# Design review: a minibinder for an Enorma ClpP family protease

A glutamate projects from the target strand that the starting binder pairs with, and binder arginines reach across to meet it. Beside that strand, target helices form a largely hydrophobic surface. The target is a ClpP family protease from Enorma sp., and the binder is a 68-residue minibinder that engages it through its second strand, both helices and the connecting loops.

Target sequence: MEQRIISPRTMRETARGIALTSIYDEMLSRRELSVTGAIDAAMAFDICQQLLQLEHDGPSAEVTLYVASPGGSVSAGLAIVDAMRTIACPVRTVCLDTAASMGAIIFVCGDRREMFPHAELMIHDPLIQNAGGSALSV

Starting design: SGYSKPIDEDGNLRIRPLPRSLTKEEAEEILKAMLETAKAQLARMPEEEVERRAYTKALIKAMEALLA

Folding the sequences together gives this model.
Amino acid sequence: MEQRIISPRTMRETARGIALTSIYDEMLSRRELSVTGAIDAAMAFDICQQLLQLEHDGPSAEVTLYVASPGGSVSAGLAIVDAMRTIACPVRTVCLDTAASMGAIIFVCGDRREMFPHAELMIHDPLIQNAGGSALSV
Amino acid sequence: SGYSKPIDEDGNLRIRPLPRSLTKEEAEEILKAMLETAKAQLARMPEEEVERRAYTKALIKAMEALLA
């Protein structure tokens, strides 16, 4: 049973030979993270741990956070914002396609904020949200 | 600022900033607009829609704390 599609792999030569890494691992090595999809506690925990690790690795080096999210848990999203503002590293947020609700809030809380050419920020009417669509459907 | 902020016919705020890099001042203006929109949405929500209202209240409180 498939958990989810595994991202493409890359090959790198290391001191111990050839290693196979995911594109996410390669992006993380460049201090690039992503908030994609609905925000929940598990995502917030993972993002916070990665932000703290990146601070440890480079205490003042910029971190890039890509955002493509309809929102989700307010408390989980605030944990991400709190980590972004607590670490000494500047955080650059980049809106890829749509950042809505808590996704929009995370994006605007970056130290630098950039948007892809067709990206948008959105605050949804919760009535539309309860019609069974995602934040992106409205 | 260099963005447009239309409220669509469904009451949703959609912002497509014309410059693709936002200043701190533009971000604060956007956060304030998002707060105002959420408050307007809450004011029109029926009292019996407890979960909708609770979510919107939490979003409002989050934005107020960030603007403080």

Every complex here is modelled, and every binding outcome is a prediction from those models, with nothing measured. Each mutant is made from the incumbent, the best design so far, and compared with it. Residues cited with numbers up to 68 belong to the binder, and all higher numbers to the target.

## The paired strand and the loop after it

The first mutant takes Pro6 to Glu, Arg16 to Pro, Ser21 to Glu and Glu49 to Gln, and its predicted affinity goes up. Ser21 only grazes target Arg113 and Glu114, whereas Glu21 reaches from the loop to form a salt bridge with Arg112, at the price of lying near the like-charged Glu114. Pro16 gives up a salt bridge with target Glu120, while neighbouring Pro17 settles against His118 and Ala119. Positions 6 and 49 make no lasting contact. No single substitution can take the credit, and all four carry forward in the new incumbent.

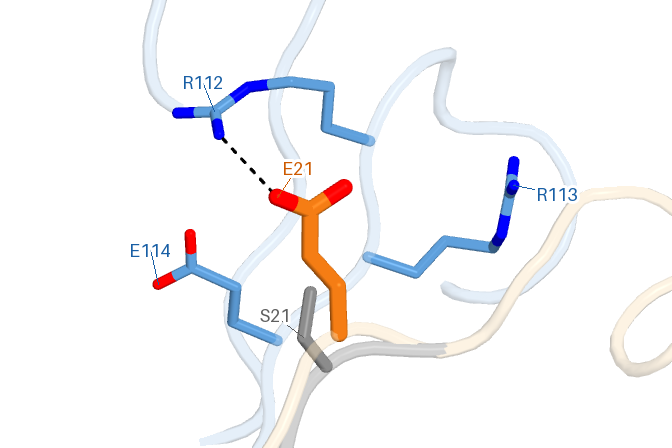
Ser21 to Glu beside target Arg112, Arg113 and Glu114, with the old side chain gray, the new one orange and target residues blue. Throughout, dashed lines are the polar contacts of just the one model drawn; the text follows the consensus of the predictions, so the two can differ.

Leu18 to Ile with Arg44 to Tyr is flagged as probably indistinguishable from the incumbent in predicted binding. Ile18 rests more fully on target Met115 than leucine does, but Pro17 leaves that same methionine, so the changes may offset each other. Position 44, in the first helix, stays clear of the target. Neither substitution is kept.

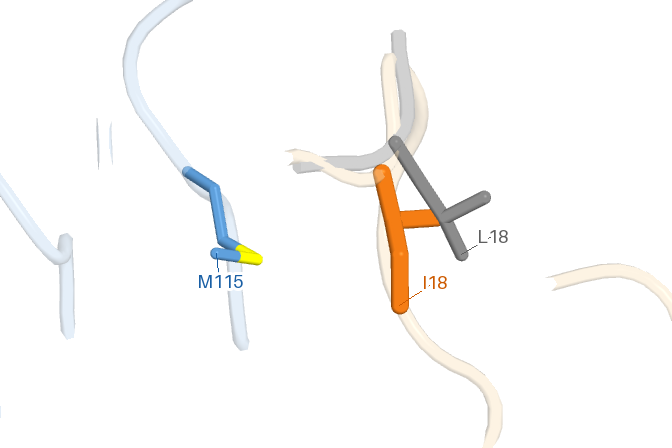
Leu18 to Ile beside target Met115.

With Pro16 to Arg, Arg20 to Lys, Glu26 to Asp and Gln49 to Asp, the modelled binder appears to bind far less tightly. Arg16 recovers its salt bridge with target Glu120, while Pro17 leaves His118 and Ala119 and Glu21 no longer lies against Arg112. The other substituted positions have no stable contact before or after. The contacts do not explain so large a drop, and the incumbent stands.

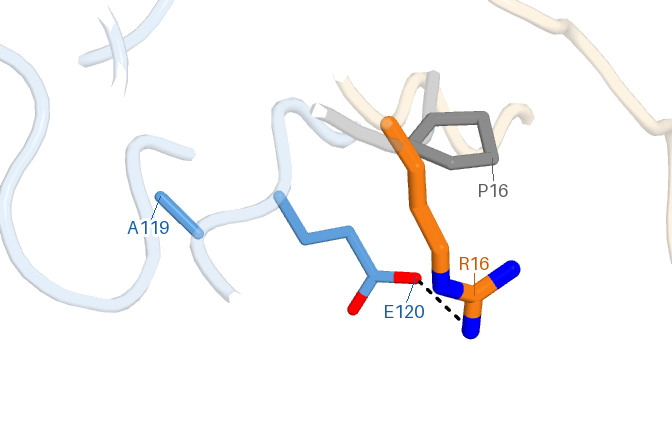
Pro16 to Arg with target Ala119 and Glu120.

## The helices and their neighbouring loop

For the mutant carrying Gln41 to Lys, Arg52 to Met, Ala58 to Thr and Leu59 to Asn, the interface is predicted to bind far worse. Leu59, in the second helix, nestles against target Ser101, Met102 and Ile105, while the polar Asn59 only skims the patch. Met52 cannot keep the arginine's salt bridge with Asp125. Thr58 retains Val74 but loses Val138, and Lys41 adds contact with His124. Poorer hydrophobic packing and the lost charge pair are both plausible costs, and the set is discarded.

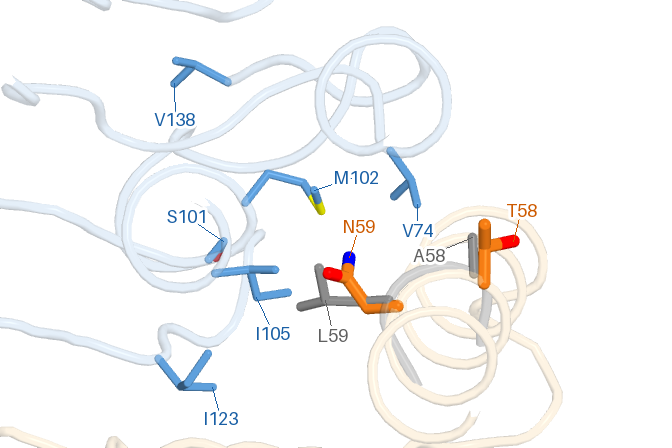
Leu59 to Asn and Ala58 to Thr among target Val74, Ser101, Met102, Ile105 and Val138.

Predicted affinity for the mutant with Gly2 to Lys, Lys5 to Ile, Leu22 to Val and Ala27 to Lys goes down sharply. Positions 2 and 5 are off the interface, and Val22 keeps the leucine's partners, target Phe107, Arg113 and Met115. Lys27 puts a long, positive side chain against Val108 and Arg113, where alanine offers the arginine only a methyl group. Crowding or repulsion there may contribute, though it is not tested alone. The incumbent is unchanged.

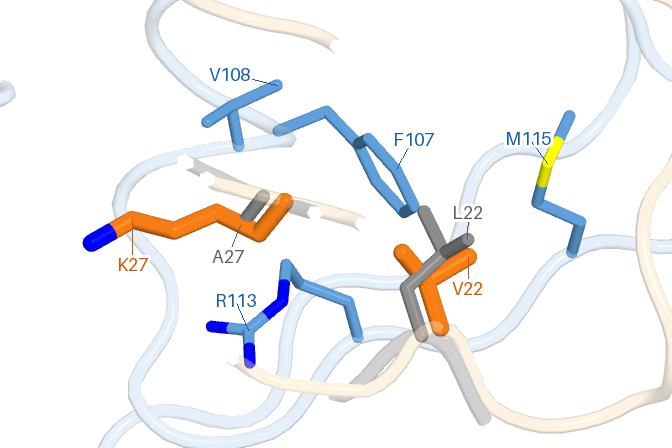
Leu22 to Val and Ala27 to Lys with target Phe107, Val108, Arg113 and Met115.

Glu21 to Tyr with Met34 to Ile is flagged by the prediction as probably much looser than the incumbent. Met34 extends from the first helix to target Ala104, Ile105 and Ile123, but the shorter, branched isoleucine reaches only Ile123. Tyr21 lies against Glu114 and gives up the Arg112 salt bridge. The methionine's reach plausibly matters, although the two effects cannot be separated. Both substitutions are dropped.

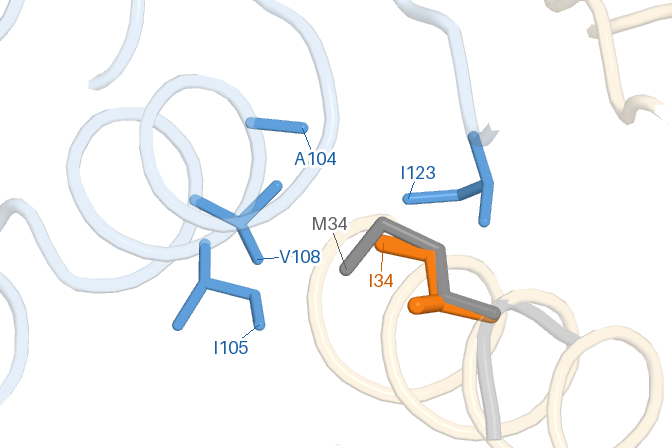
Met34 to Ile among target Ala104, Ile105, Val108 and Ile123.

## The charged edge, from target Arg112 to Glu120

With Tyr3 to Phe, Pro16 to Arg, Glu21 to Gln and Gln49 to Glu, the binder is predicted to hold the target far less tightly. In this model Arg16 finds no stable partner, and Arg14 stops resting on target Glu120. Gln21 loses Arg112, Glu49 just brushes Leu127, and position 3 remains out of contact. A generally looser strand and loop may be responsible, and the incumbent stays.

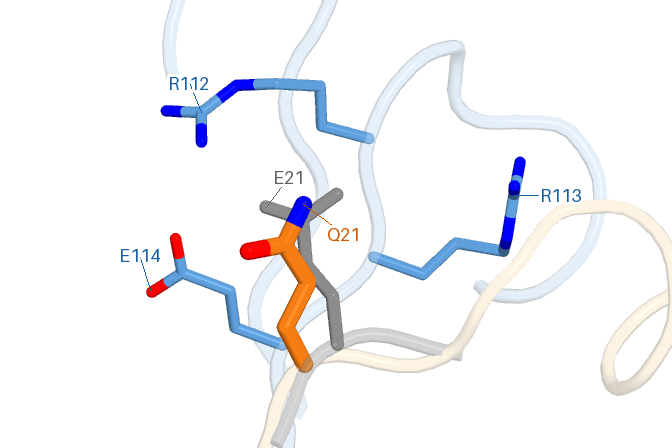
Glu21 to Gln with target Arg112, Arg113 and Glu114.

For Pro16 to Arg with Pro19 to Val, the modelled interface binds better. Arg16 lies along target Glu120 and forms a salt bridge with it. Val19 has no lasting contact, but next door Arg20 gains a salt bridge with Glu114 and a backbone hydrogen bond with Met115. Removing prolines may let this stretch settle against the target. Since Pro16 to Arg also appears in two much poorer mutants, its value seems to depend on context. Both substitutions enter the new incumbent.

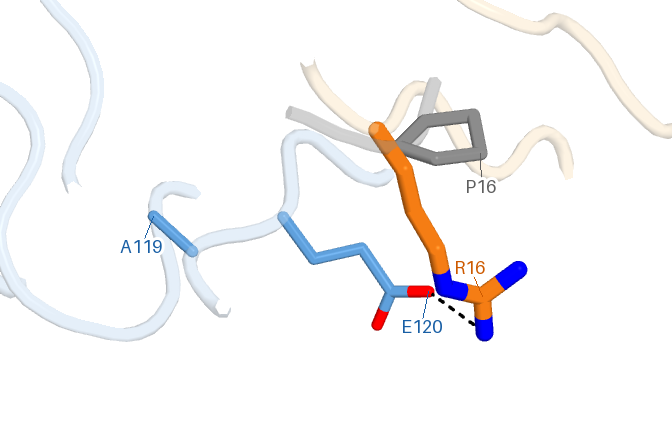
Pro16 to Arg beside target Ala119 and Glu120.

Predicted affinity for the combination of Arg20 to Lys, Glu21 to Gln, Glu26 to Asp and Gln49 to Glu stays about the same. The loop's salt bridges with target Glu114 and Arg112 disappear, but Lys20 keeps the backbone bond to Met115, and Gln21 replaces a like-charge approach to Glu114 with a hydrogen bond. Asp26 and Glu49 do not engage the target. Those salt bridges therefore look replaceable, and the incumbent is retained.

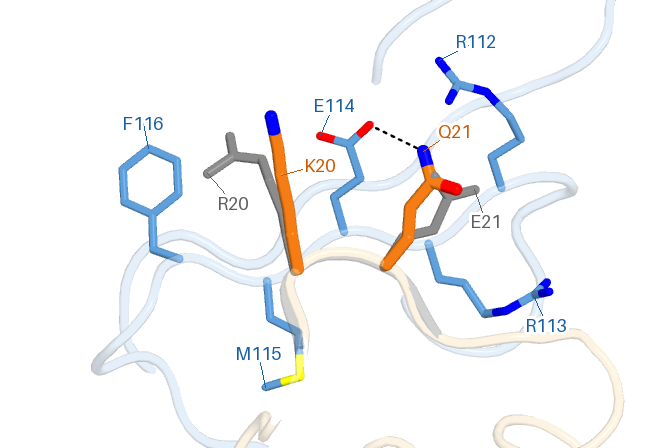
Arg20 to Lys and Glu21 to Gln along target Arg112 through Phe116.

## Strand, loop and helix contacts around the hydrophobic surface

The set Asn12 to Gln, Ile15 to Met, Glu21 to Leu and Leu66 to Phe is flagged as probably far looser in computed binding. Gln12 touches target Met122, His124 and Ile128 but lacks the asparagine's hydrogen bond to the Asp125 backbone. Met15 keeps its backbone pairing with Leu121 without the side-chain packing, and Leu21 loses Arg112. Phe66 spreads beyond Cys109 to Leu78, Val81, Arg85 and Ile105, so a wider footprint is no guarantee of a better design. None is kept.

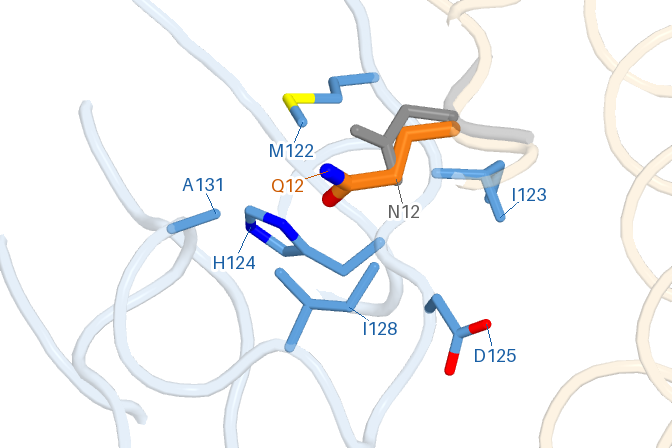
Asn12 to Gln with target Met122, His124, Asp125 and Ile128.

With Leu22 to Ala and Ala62 to Leu, the binder appears in the model to bind much less tightly. Ala22 preserves the backbone bonds to target Arg113 but cannot reach Phe107 or Met115. Leu62 trades Leu78 for Met102 and Ile105, while Leu59 loses Ser101 and Ile105. A likely reading is that one substitution leaves a gap and the other crowds a neighbour. The incumbent holds.

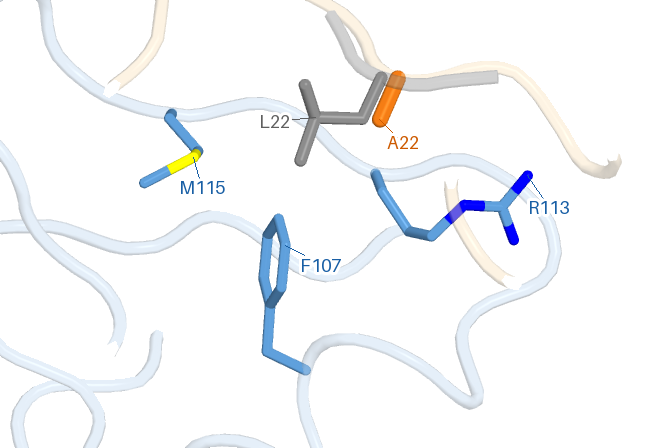
Leu22 to Ala with target Phe107, Arg113 and Met115.

For Asp10 to Ser, Arg16 to His, Met34 to Lys and Tyr55 to Arg together, the interface is expected to bind worse. His16 still touches target Glu120 but forms no salt bridge. Lys34 is long enough to reach Ile105 and Ile123, though it brings a charge to nonpolar surroundings. Arg55 only grazes Val74, which the tyrosine covers, and position 10 is marginal either way. Several of these changes could contribute, and all are set aside.

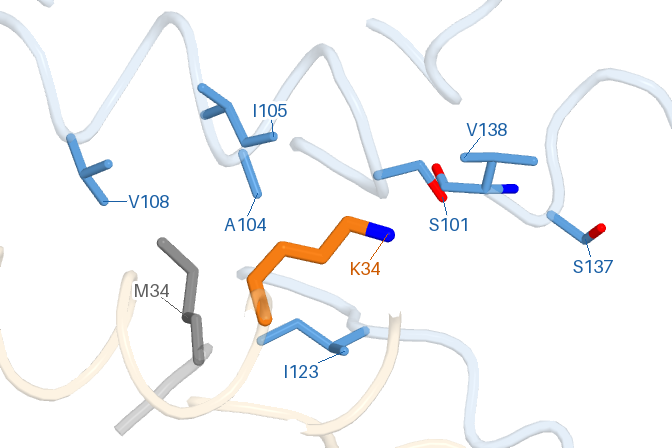
Met34 to Lys among target Ser101, Ala104, Ile105 and Ile123.

## The rim near target Glu114, Cys109 and Pro126

Predicted affinity for Arg20 to Thr with Leu66 to Val is essentially unchanged. Thr20 rests on target Glu114 without a salt bridge and retains the backbone bond to Met115. Val66 still meets Cys109, and its backbone hydrogen-bonds to Arg85. Both positions seem to tolerate smaller side chains, but the incumbent remains.

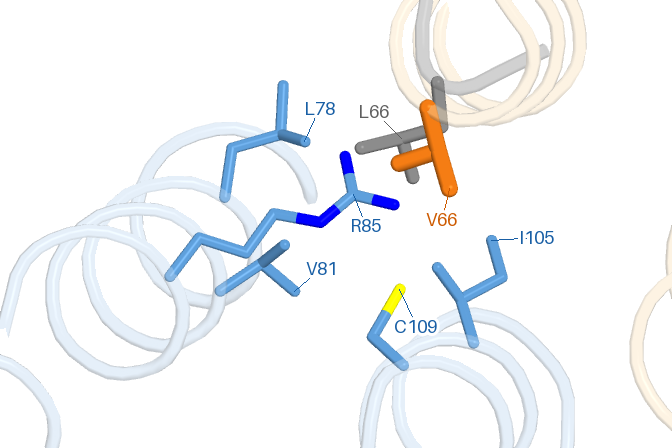
Leu66 to Val with target Leu78, Val81, Arg85, Ile105 and Cys109.

Arg20 to Gly with Met45 to Ile is flagged as probably level with the incumbent in predicted affinity. Even glycine keeps the hydrogen bond to target Met115, which suggests that position 20 serves mainly through its backbone. Ile45 loses the methionine's contact with Pro126 at no evident net cost. Neither is adopted.

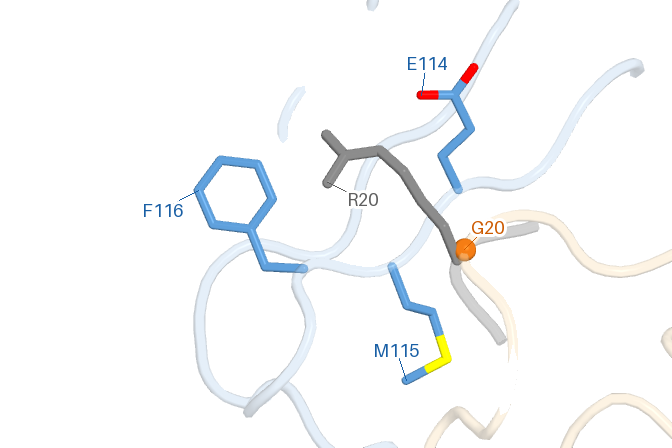
Arg20 to Gly beside target Glu114, Met115 and Phe116.

## The surface from target Ile105 to the paired strand

With Pro17 to Lys, Ala27 to Met, Ile30 to Thr and Leu59 to Asn, the binder is predicted to bind far less tightly. The model cannot place it reliably on the target, so the new contacts are unknown. In the incumbent, Pro17 sits on target Met115 and Pro117, Ala27 on Arg113, Ile30 on Leu121, and Leu59 on the Met102 patch. Making several of these nonpolar contacts polar at once may undermine the fit. The mutant is discarded.

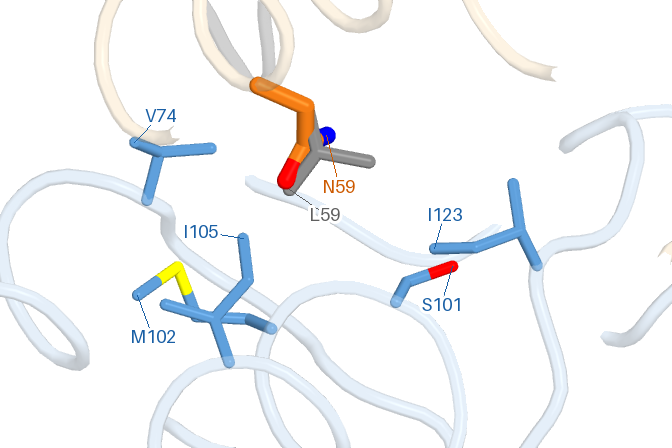
Leu59 to Asn with target Val74, Ser101, Met102, Ile105 and Ile123.

For Leu22 to Val with Leu66 to Ile, the computed interface binds worse. Val22 still meets target Phe107 and Met115, and Ile66 still meets Cys109, but Glu21 loses its contacts with Arg112 and Glu114. Valine branches next to the backbone and may reposition the loop. That would fit the earlier Val22 mutant, although neither isolates it. The incumbent keeps both leucines.

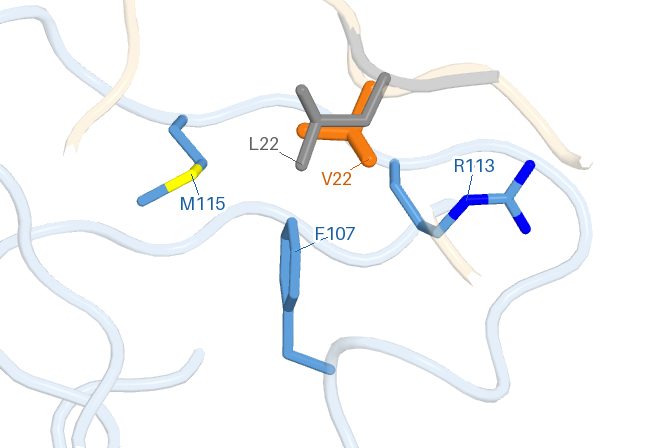
Leu22 to Val against target Phe107, Arg113 and Met115.

Predicted affinity for Arg20 to His with Leu59 to Met stays roughly level. His20 preserves the backbone bond to target Met115. Met59 covers Ser101, Met102 and Ile105 as leucine does and adds Val74, consistent with a patch that accepts more than one long nonpolar side chain. The incumbent is not replaced.

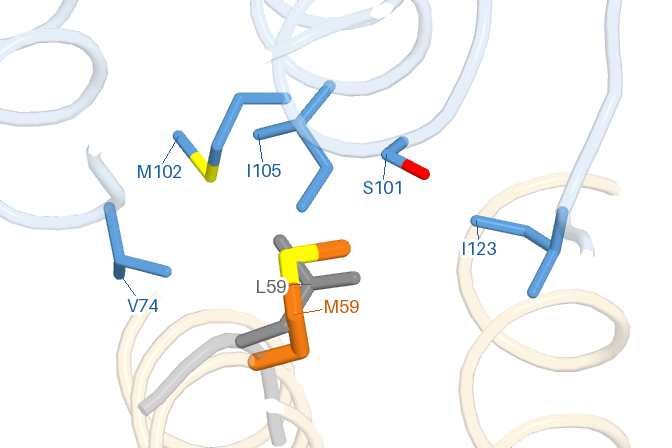
Leu59 to Met among target Val74, Ser101, Met102 and Ile105.

Leu13 to Lys with Ala27 to Val is flagged in the prediction as probably much looser than the incumbent. The binder shifts on the target, and Lys13 loses both the backbone pairing and the side-chain contact with Ile123. Along the same strand, Asn12 leaves His124 and Asp125, and Arg14 no longer rests on Glu120. Val27 still touches Arg113. Either the new charge or the added bulk could drive the shift, and neither substitution is kept.

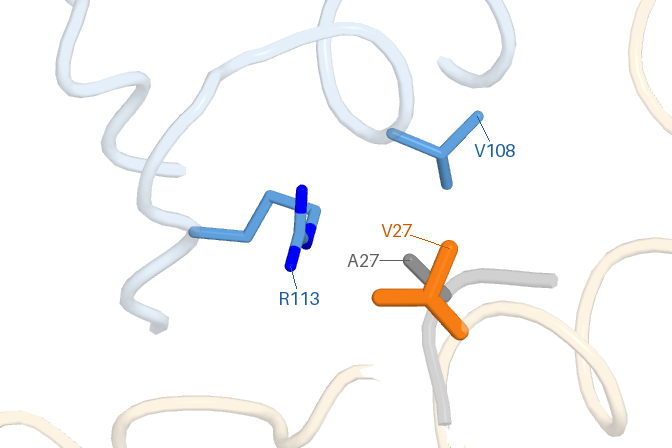
Ala27 to Val beside target Val108 and Arg113.

## The whole interface

The best design overall is the incumbent produced by Pro16 to Arg with Pro19 to Val, and it is predicted to bind far better than the start. Its net substitutions are Pro6 to Glu, Pro19 to Val, Ser21 to Glu and Glu49 to Gln, with position 16 back at its original arginine.

Final design: SGYSKEIDEDGNLRIRPLVRELTKEEAEEILKAMLETAKAQLARMPEEQVERRAYTKALIKAMEALLA

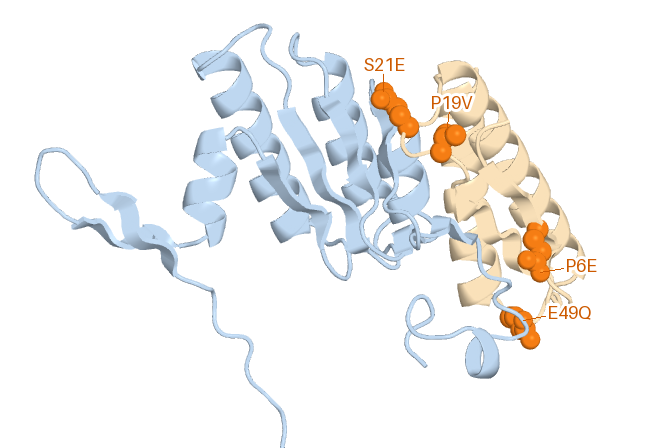
The whole final complex, with the target pale blue, the binder pale orange and side chains that differ from the start as orange spheres.

Because every mutant combines substitutions, preferences at single positions are inferences. The predictions favor a binder strand paired with target Leu121 and Ile123 through nonpolar Ile15 and Leu13, with Asn12 bonding to the Asp125 backbone and Arg14 and Arg16 facing Glu120. Arg16 fares best alongside Val19. In the loop, they favor a full-length leucine at 22, covering target Phe107 and Met115 while its backbone bonds to Arg113. Position 20 accepts many side chains, and Glu21 suits Arg112 without appearing essential.

On the helices, the predictions favor Met34 reaching target Ala104, Ile105 and Ile123, nonpolar Ile30 on Leu121, Tyr55 on Val74, and leucine or methionine at 59. Leucine or valine serves at 66, and alanine suits 27 and 62. They disfavor designs that enlarge those alanines, shorten the side chains at 22 or 34, or put polar or charged groups at 13, 30, 34 or 59.